# Designing a minibinder against a PTS EIIA type-4 domain

The target is a PTS EIIA type-4 domain-containing protein from Erysipelotrichales.

Target sequence: MKAILLVTHSTMCEGVKASCEMIIGQKENLYTCSLTEEGVDNFRVHLAAIIEKLEKEYKEVIIVTDIPNATPYNECYRYILSHKDSHLCLISGMNLAMVIELGMMSSLDMEMKQLVDQVIETGKISICSL

Starting binder: QHNLEKILALLKKQSPDGVHIFDQIQFLANIKALKYKKAKKEAKGDKEKDKKALEELKEKFKSNVKAILKEYKVNFSEEELEILFQEFFKKFDQ

Co-folded model of the target and the binder:
Amino acid sequence: MKAILLVTHSTMCEGVKASCEMIIGQKENLYTCSLTEEGVDNFRVHLAAIIEKLEKEYKEVIIVTDIPNATPYNECYRYILSHKDSHLCLISGMNLAMVIELGMMSSLDMEMKQLVDQVIETGKISICSL
Amino acid sequence: QHNLEKILALLKKQSPDGVHIFDQIQFLANIKALKYKKAKKEAKGDKEKDKKALEELKEKFKSNVKAILKEYKVNFSEEELEILFQEFFKKFDQ
């Protein structure tokens, strides 16, 4: 089983988790970490702590951020660069379809690269207009 | 349609998560249908590419559904699975 960590500005990650669990049921491997008004230094400490915890409990952790190159993304990328032994994957551009598919597939015996590529395609294909 | 109601009823009979299982299967079918629509457009009328893409997505859908049912310890007969697959495959035609 893989861990899923949603990392966003404010409560977006909490809302996406709630919406996901409304559809697929509660997921014990689905976690959140919010950048709050407390600032980047506190966020960095909390982010590192939750990633370390998840790496001990799970062999693989998939991190999903709200938008690329913003603080949540950059701090996750910073962590990955400084911890080269970690089994982390970083995805950005979060939407609900991506998180639903991650939640459904995270318990399967699927390679992380294969799962991540599939989830990215699902996120892209779910964006449509009539 | 009676088949969707039968599928949901069978899921609810075998699992307290039956509605969530149904919603997961529906989500998969919807996403696979969108992927097929894109693949069909990219095939540009090439019937062999279209057929291959459709067959691949149907097989992936079947595999994913079986994995979900196994995870929730839901046991469908071969007949019940076939009814489920044919019902959700209708989404691939649109």

All structures and binding effects here are predictions from computer-built interfaces, and none has been measured.

## Helices 2 and 3 of the binder

The first candidate has aspartate in place of the binder's Asn64, and predicted affinity rises. Both side chains rest against target Met105 from helix 3, so the contacts don't explain the gain. The added negative charge may suit the local electrostatics. Asp64 enters the baseline, the best design so far.

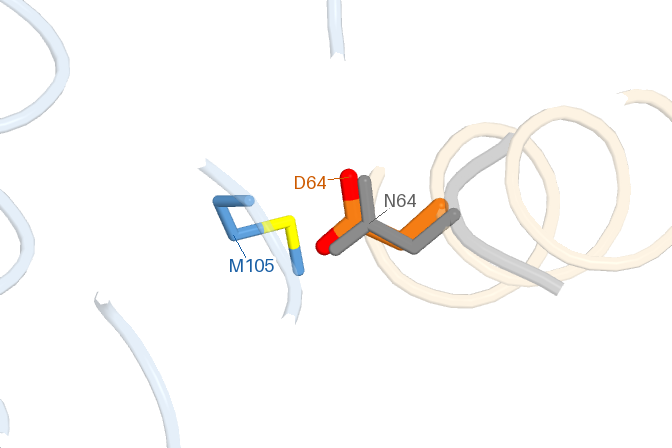
Aspartate in place of Asn64 beside target Met105, with the old side chain gray, the new one orange and target residues blue. Here and below, any dashes link polar atoms that lie close in one sampled model; only those that persist from model to model count as bonds in the text.

With proline in place of Leu34, predicted affinity falls sharply. The leucine only grazes target Ile125, yet the variant has no reliable bound pose. Proline lacks a backbone NH and tends to kink helices, so it probably distorts helix 2, which carries most of the interface. Leu34 stays.

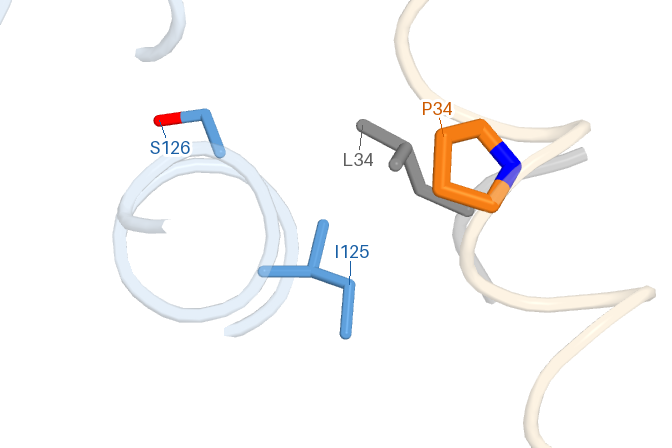
Proline in place of Leu34, overlaid on the earlier pose, with target Ile125 and Ser126.

Tyrosine in place of Leu28 underperforms in silico. The ring lies on target Met104, as the leucine does. Binder Asp23 and Ile31 pick up contacts with target Ile23 and Ile125, but in helix 3, Asp64 leaves target Met105 and Ala67 leaves target Leu108. The bulkier residue may be pushing that helix away, and Leu28 is kept.

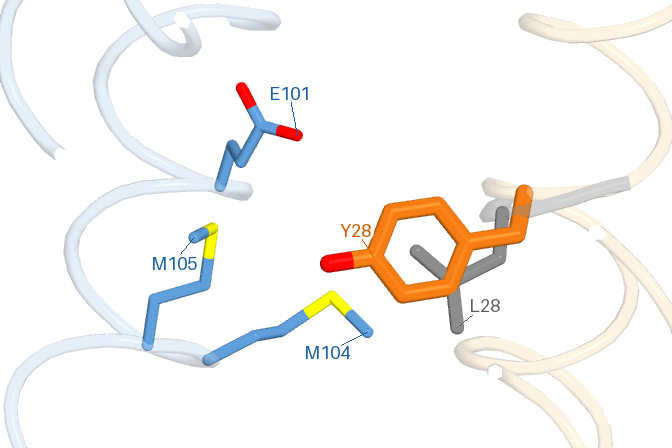
Tyrosine in place of Leu28, with target Glu101, Met104 and Met105.

## Around target Ile23 and Ile24, and along helix 2

Next comes asparagine in place of Asp23, which outperforms the baseline in silico. The aspartate has little contact with target Ile23, whereas asparagine packs against it and hydrogen-bonds to its backbone. An amide can donate a hydrogen bond to a backbone carbonyl, which a charged carboxylate cannot, and that is a plausible source of the gain. Binder His20 gives up its own bond to that residue, while binder Tyr72 gains one to target Lys27. Asn23 is carried forward.

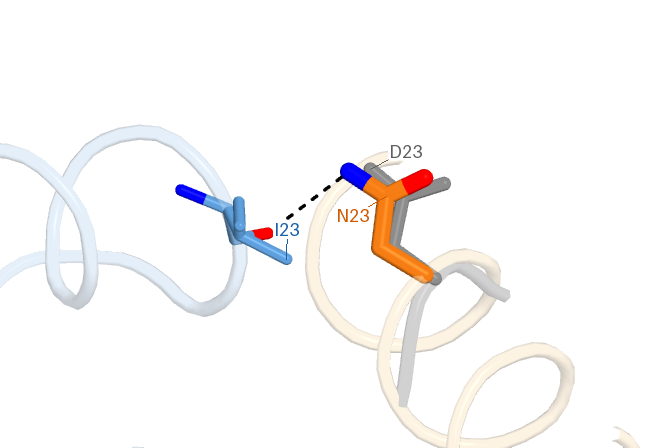
Asparagine in place of Asp23, next to target Ile23.

Pairing tyrosine in place of His20 with glutamine in place of Lys35 leaves predicted affinity about level. Either ring at position 20 covers target Ile24 and Gly25. In the current baseline, Lys35 packs against target Glu121 and Ile125 and forms a salt bridge with the glutamate, while glutamine only brushes them. Binder Gln24 also loses its hydrogen bond to the backbone of target Ile24. These losses are either cheap or offset, and neither substitution is adopted.

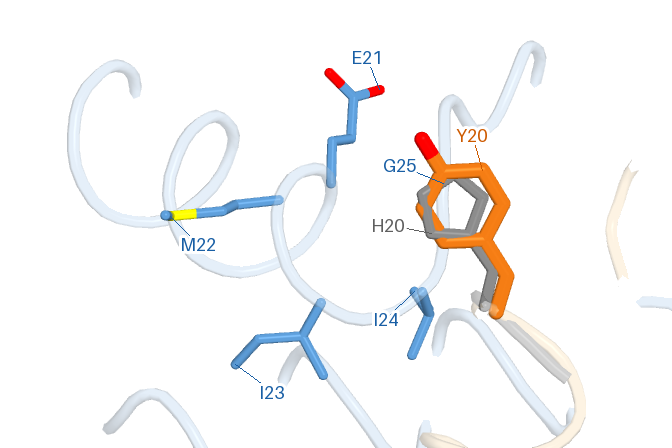
Tyrosine in place of His20, with the target stretch from Glu21 to Gly25.

A candidate with tyrosine in place of Phe27 and histidine in place of Lys60 underperforms badly in silico. Phe27 sits against target Ala97, Ile100, Glu101 and Met104. Tyrosine adds a hydrogen bond to the Ala97 backbone but loses Glu101, and binder Leu28 now reaches target Met105. Lys60 lightly touches target Met110 and Gln118, while histidine makes no lasting contact. A hydroxyl may fit poorly in the largely nonpolar site around Phe27, though the two effects can't be separated. Both are dropped.

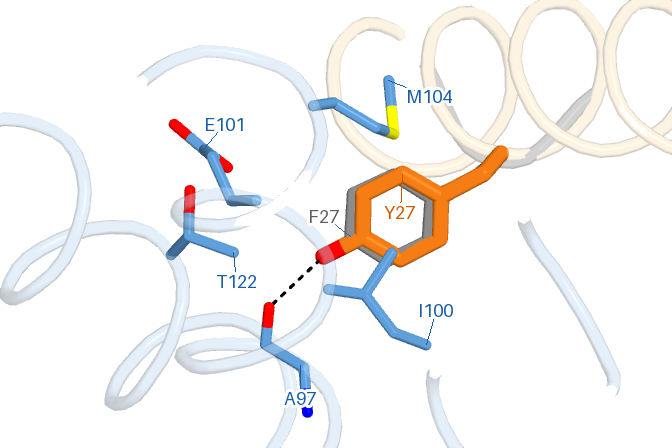
Tyrosine in place of Phe27, among target Ala97, Ile100, Glu101, Met104 and Thr122.

Predicted affinity falls with methionine in place of Asn23. Methionine still leans on target Ile23, but the backbone hydrogen bond disappears, as does the bond from binder Tyr72 to target Lys27. Since both aspartate and methionine trail asparagine, this position seems to want a hydrogen-bond donor. Asn23 remains.

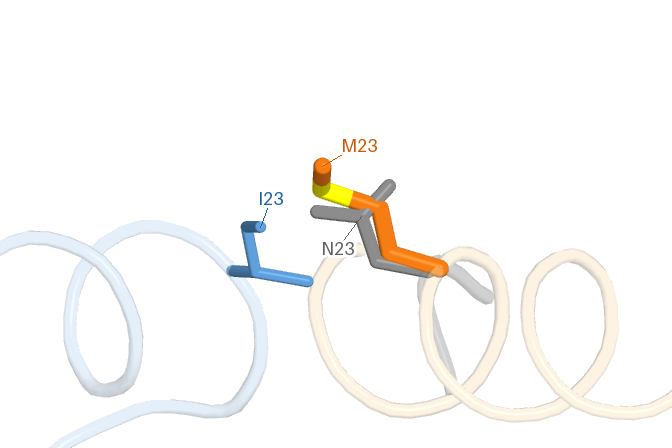
Methionine in place of Asn23, beside target Ile23.

When tyrosine in place of His20 is combined with methionine in place of Gln24, predicted affinity rises. Tyr20 takes over the histidine's contacts with target Ile24 and Gly25. Met24 lies against target Ile24 and Met104, as glutamine does, but without the hydrogen bond to the Ile24 backbone. Binder Lys35 loses its salt bridge to target Glu121 too. A flexible, nonpolar side chain may suit these greasy neighbours well enough to outweigh both losses. The pair joins the baseline.

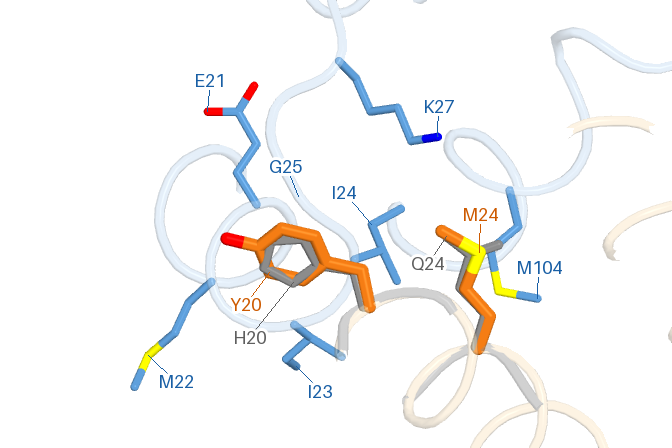
Tyrosine in place of His20 and methionine in place of Gln24, with target Glu21 to Gly25, Lys27 and Met104.

Aspartate in place of Ile31, together with leucine in place of Ile68, sends predicted affinity steeply down. In the baseline, Ile31 packs against target Thr122 and Ile68 just reaches target Met104. The variant cannot be placed on the target with confidence. Burying a charge is costly, so aspartate is the likelier cause, but neither substitution is tested alone. Both isoleucines stay.

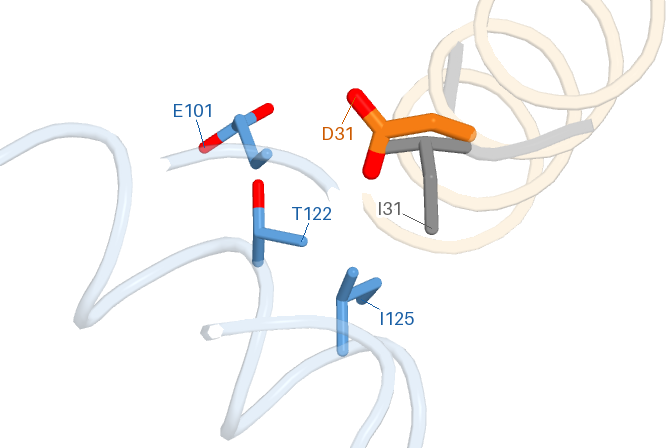
Aspartate in place of Ile31, overlaid on the earlier pose, with target Glu101, Thr122 and Ile125.

Restoring histidine in place of Tyr20 makes little difference to predicted affinity. Both rings pack against target Ile24 and Gly25. Because Met24 is still present, this comparison points to the methionine as the source of the earlier pair's gain. The baseline keeps Tyr20.

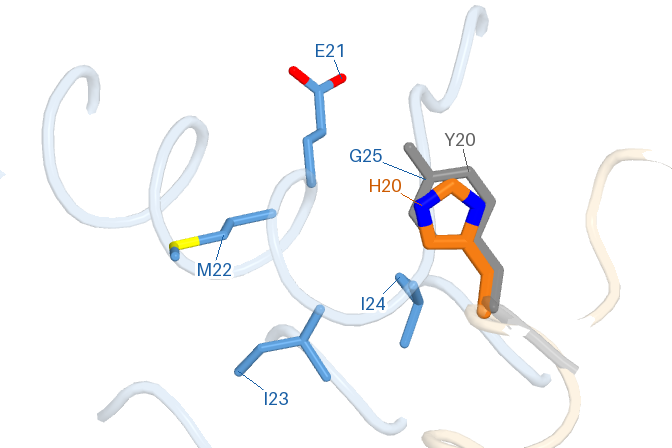
Histidine in place of Tyr20, with target Glu21 to Gly25.

The candidate carrying methionine in place of Phe27 and valine in place of Lys38 underperforms in silico. Met27 keeps target Ile100 and Met104 but misses Ala97 and Glu101, and the short valine scarcely reaches target Ile125, where the lysine packs. Binder Leu28 gains target Met105 and Lys35 regains its salt bridge to target Glu121, evidently without making up the difference. Thinner packing at either position could be responsible, and neither substitution is kept.

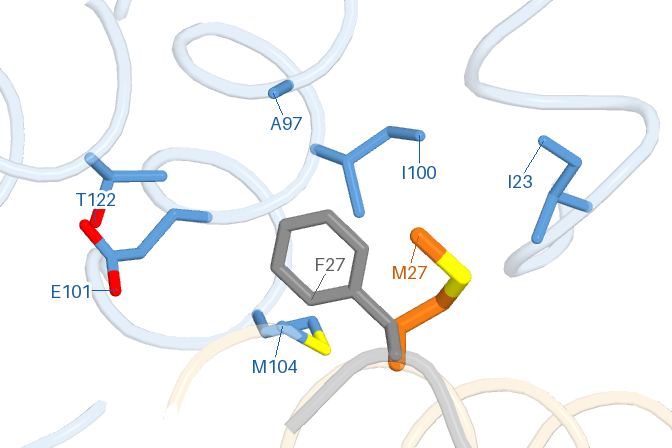
Methionine in place of Phe27, with target Ile23, Ala97, Ile100, Glu101, Met104 and Thr122.

## Helix 1 and the edges of the interface

With asparagine in place of Ala9, predicted affinity holds steady. Neither residue makes a persistent target contact from helix 1. Binder Ile31 gains a contact with target Ile125, to no evident benefit, and the baseline is unchanged.

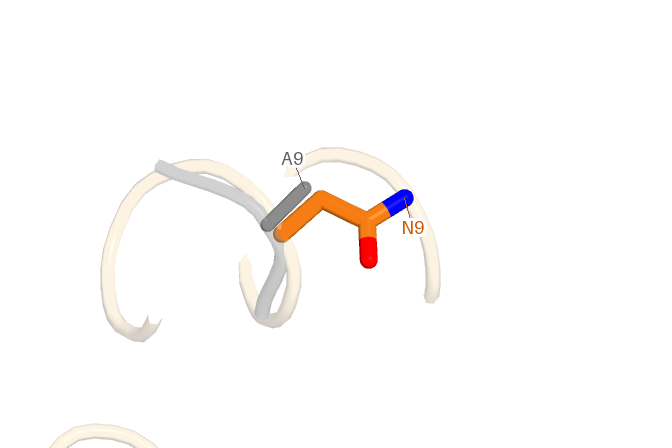
Asparagine in place of Ala9, with no target residue near enough to draw.

Glutamine in place of Leu10 plus alanine in place of Lys13 performs much like the baseline in silico. These helix 1 positions have no stable hold on the target before or after, which probably explains the tolerance. The substitutions are not retained.

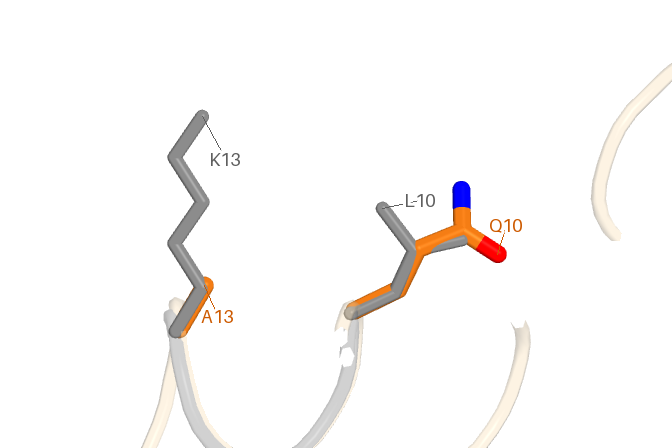
Glutamine in place of Leu10 and alanine in place of Lys13, with no target residue close enough to show.

Predicted affinity also stays about the same with glutamine in place of Lys35 and threonine in place of Ser77. Glutamine packs against target Ile125 just as lysine does, and binder Ile31 touches that residue too. Position 77 lies in a loop and makes no regular target contact either way. The charge at position 35 looks dispensable, but the baseline stands.

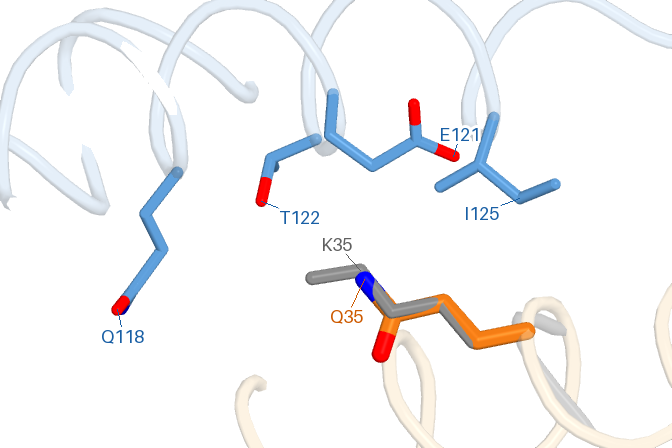
Glutamine in place of Lys35, with target Gln118, Glu121, Thr122 and Ile125.

## The site around target Ile100 and Met104

Leucine in place of Phe27, on its own, brings a large fall in predicted affinity. The ring's packing against target Ala97, Ile100, Glu101 and Met104 gives way to faint contacts with target Ile23, Ile24 and Ile100. Binder Asn23 stops packing on target Ile23, although Leu28 gains target Met105. Being hydrophobic is apparently not enough here, and Phe27 is kept.

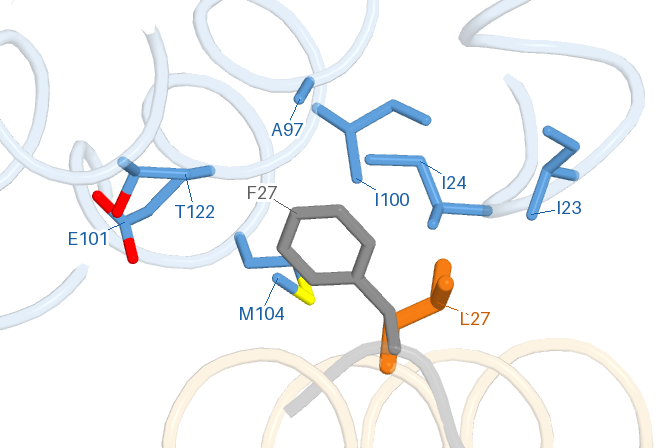
Leucine in place of Phe27, with target Ile23, Ile24, Ala97, Ile100, Glu101, Met104 and Thr122.

Serine in place of Phe27 underperforms in silico. Of the ring's partners, serine keeps only target Met104, while binder Leu28 again reaches target Met105 and Lys35 pairs with target Glu121. The decline is milder than with leucine, so side-chain size alone can't explain the order. Both results suggest that the site suits a broad, flat ring, and Phe27 stays.

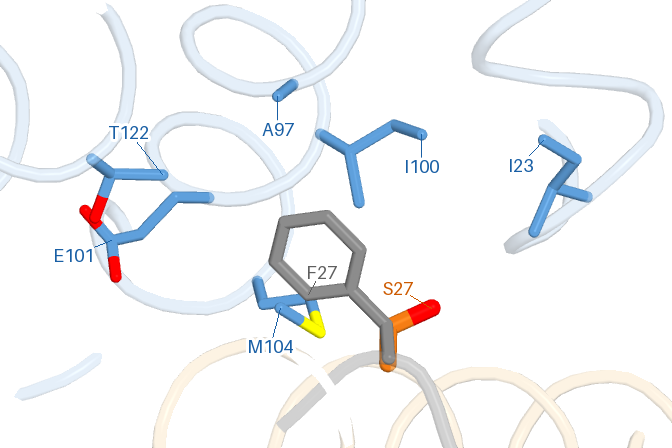
Serine in place of Phe27, with target Ile23, Ala97, Ile100, Glu101, Met104 and Thr122.

## The complex as a whole

The best design carries Tyr20, Asn23, Met24 and Asp64. It far outperforms the starting binder in silico, and its interface is modelled with confidence.

Final binder: QHNLEKILALLKKQSPDGVYIFNMIQFLANIKALKYKKAKKEAKGDKEKDKKALEELKEKFKSDVKAILKEYKVNFSEEELEILFQEFFKKFDQ

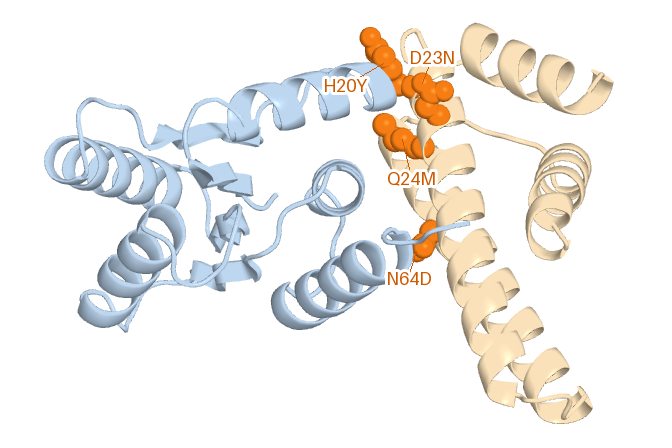
The final complex, with the target pale blue, the binder pale orange and side chains that differ from the start as orange spheres.

The predictions favor a binder that lays helix 2 across the target's hydrophobic patch, with phenylalanine at position 27 against target Ala97, Ile100, Glu101 and Met104. Beside it, they favor nonpolar methionine at 24 between target Ile24 and Met104, leucine at 28 on Met104, and an amide at 23 to bond with the backbone of target Ile23. Binder Ile31, on target Thr122, is probably best kept nonpolar.

Helix 3 supports this face. Aspartate is preferred to asparagine at 64 near target Met105, binder Ala67 and Glu71 lie on target Leu108, and binder Tyr72 bonds to target Lys27. There is more freedom at binder position 20 (histidine or tyrosine), position 35 (lysine or glutamine) and the helix 1 sites tested.

The predictions argue against replacing Phe27, putting a bulky ring at 28, giving up the donor at 23, placing proline within helix 2 and, less certainly, putting a charge at 31.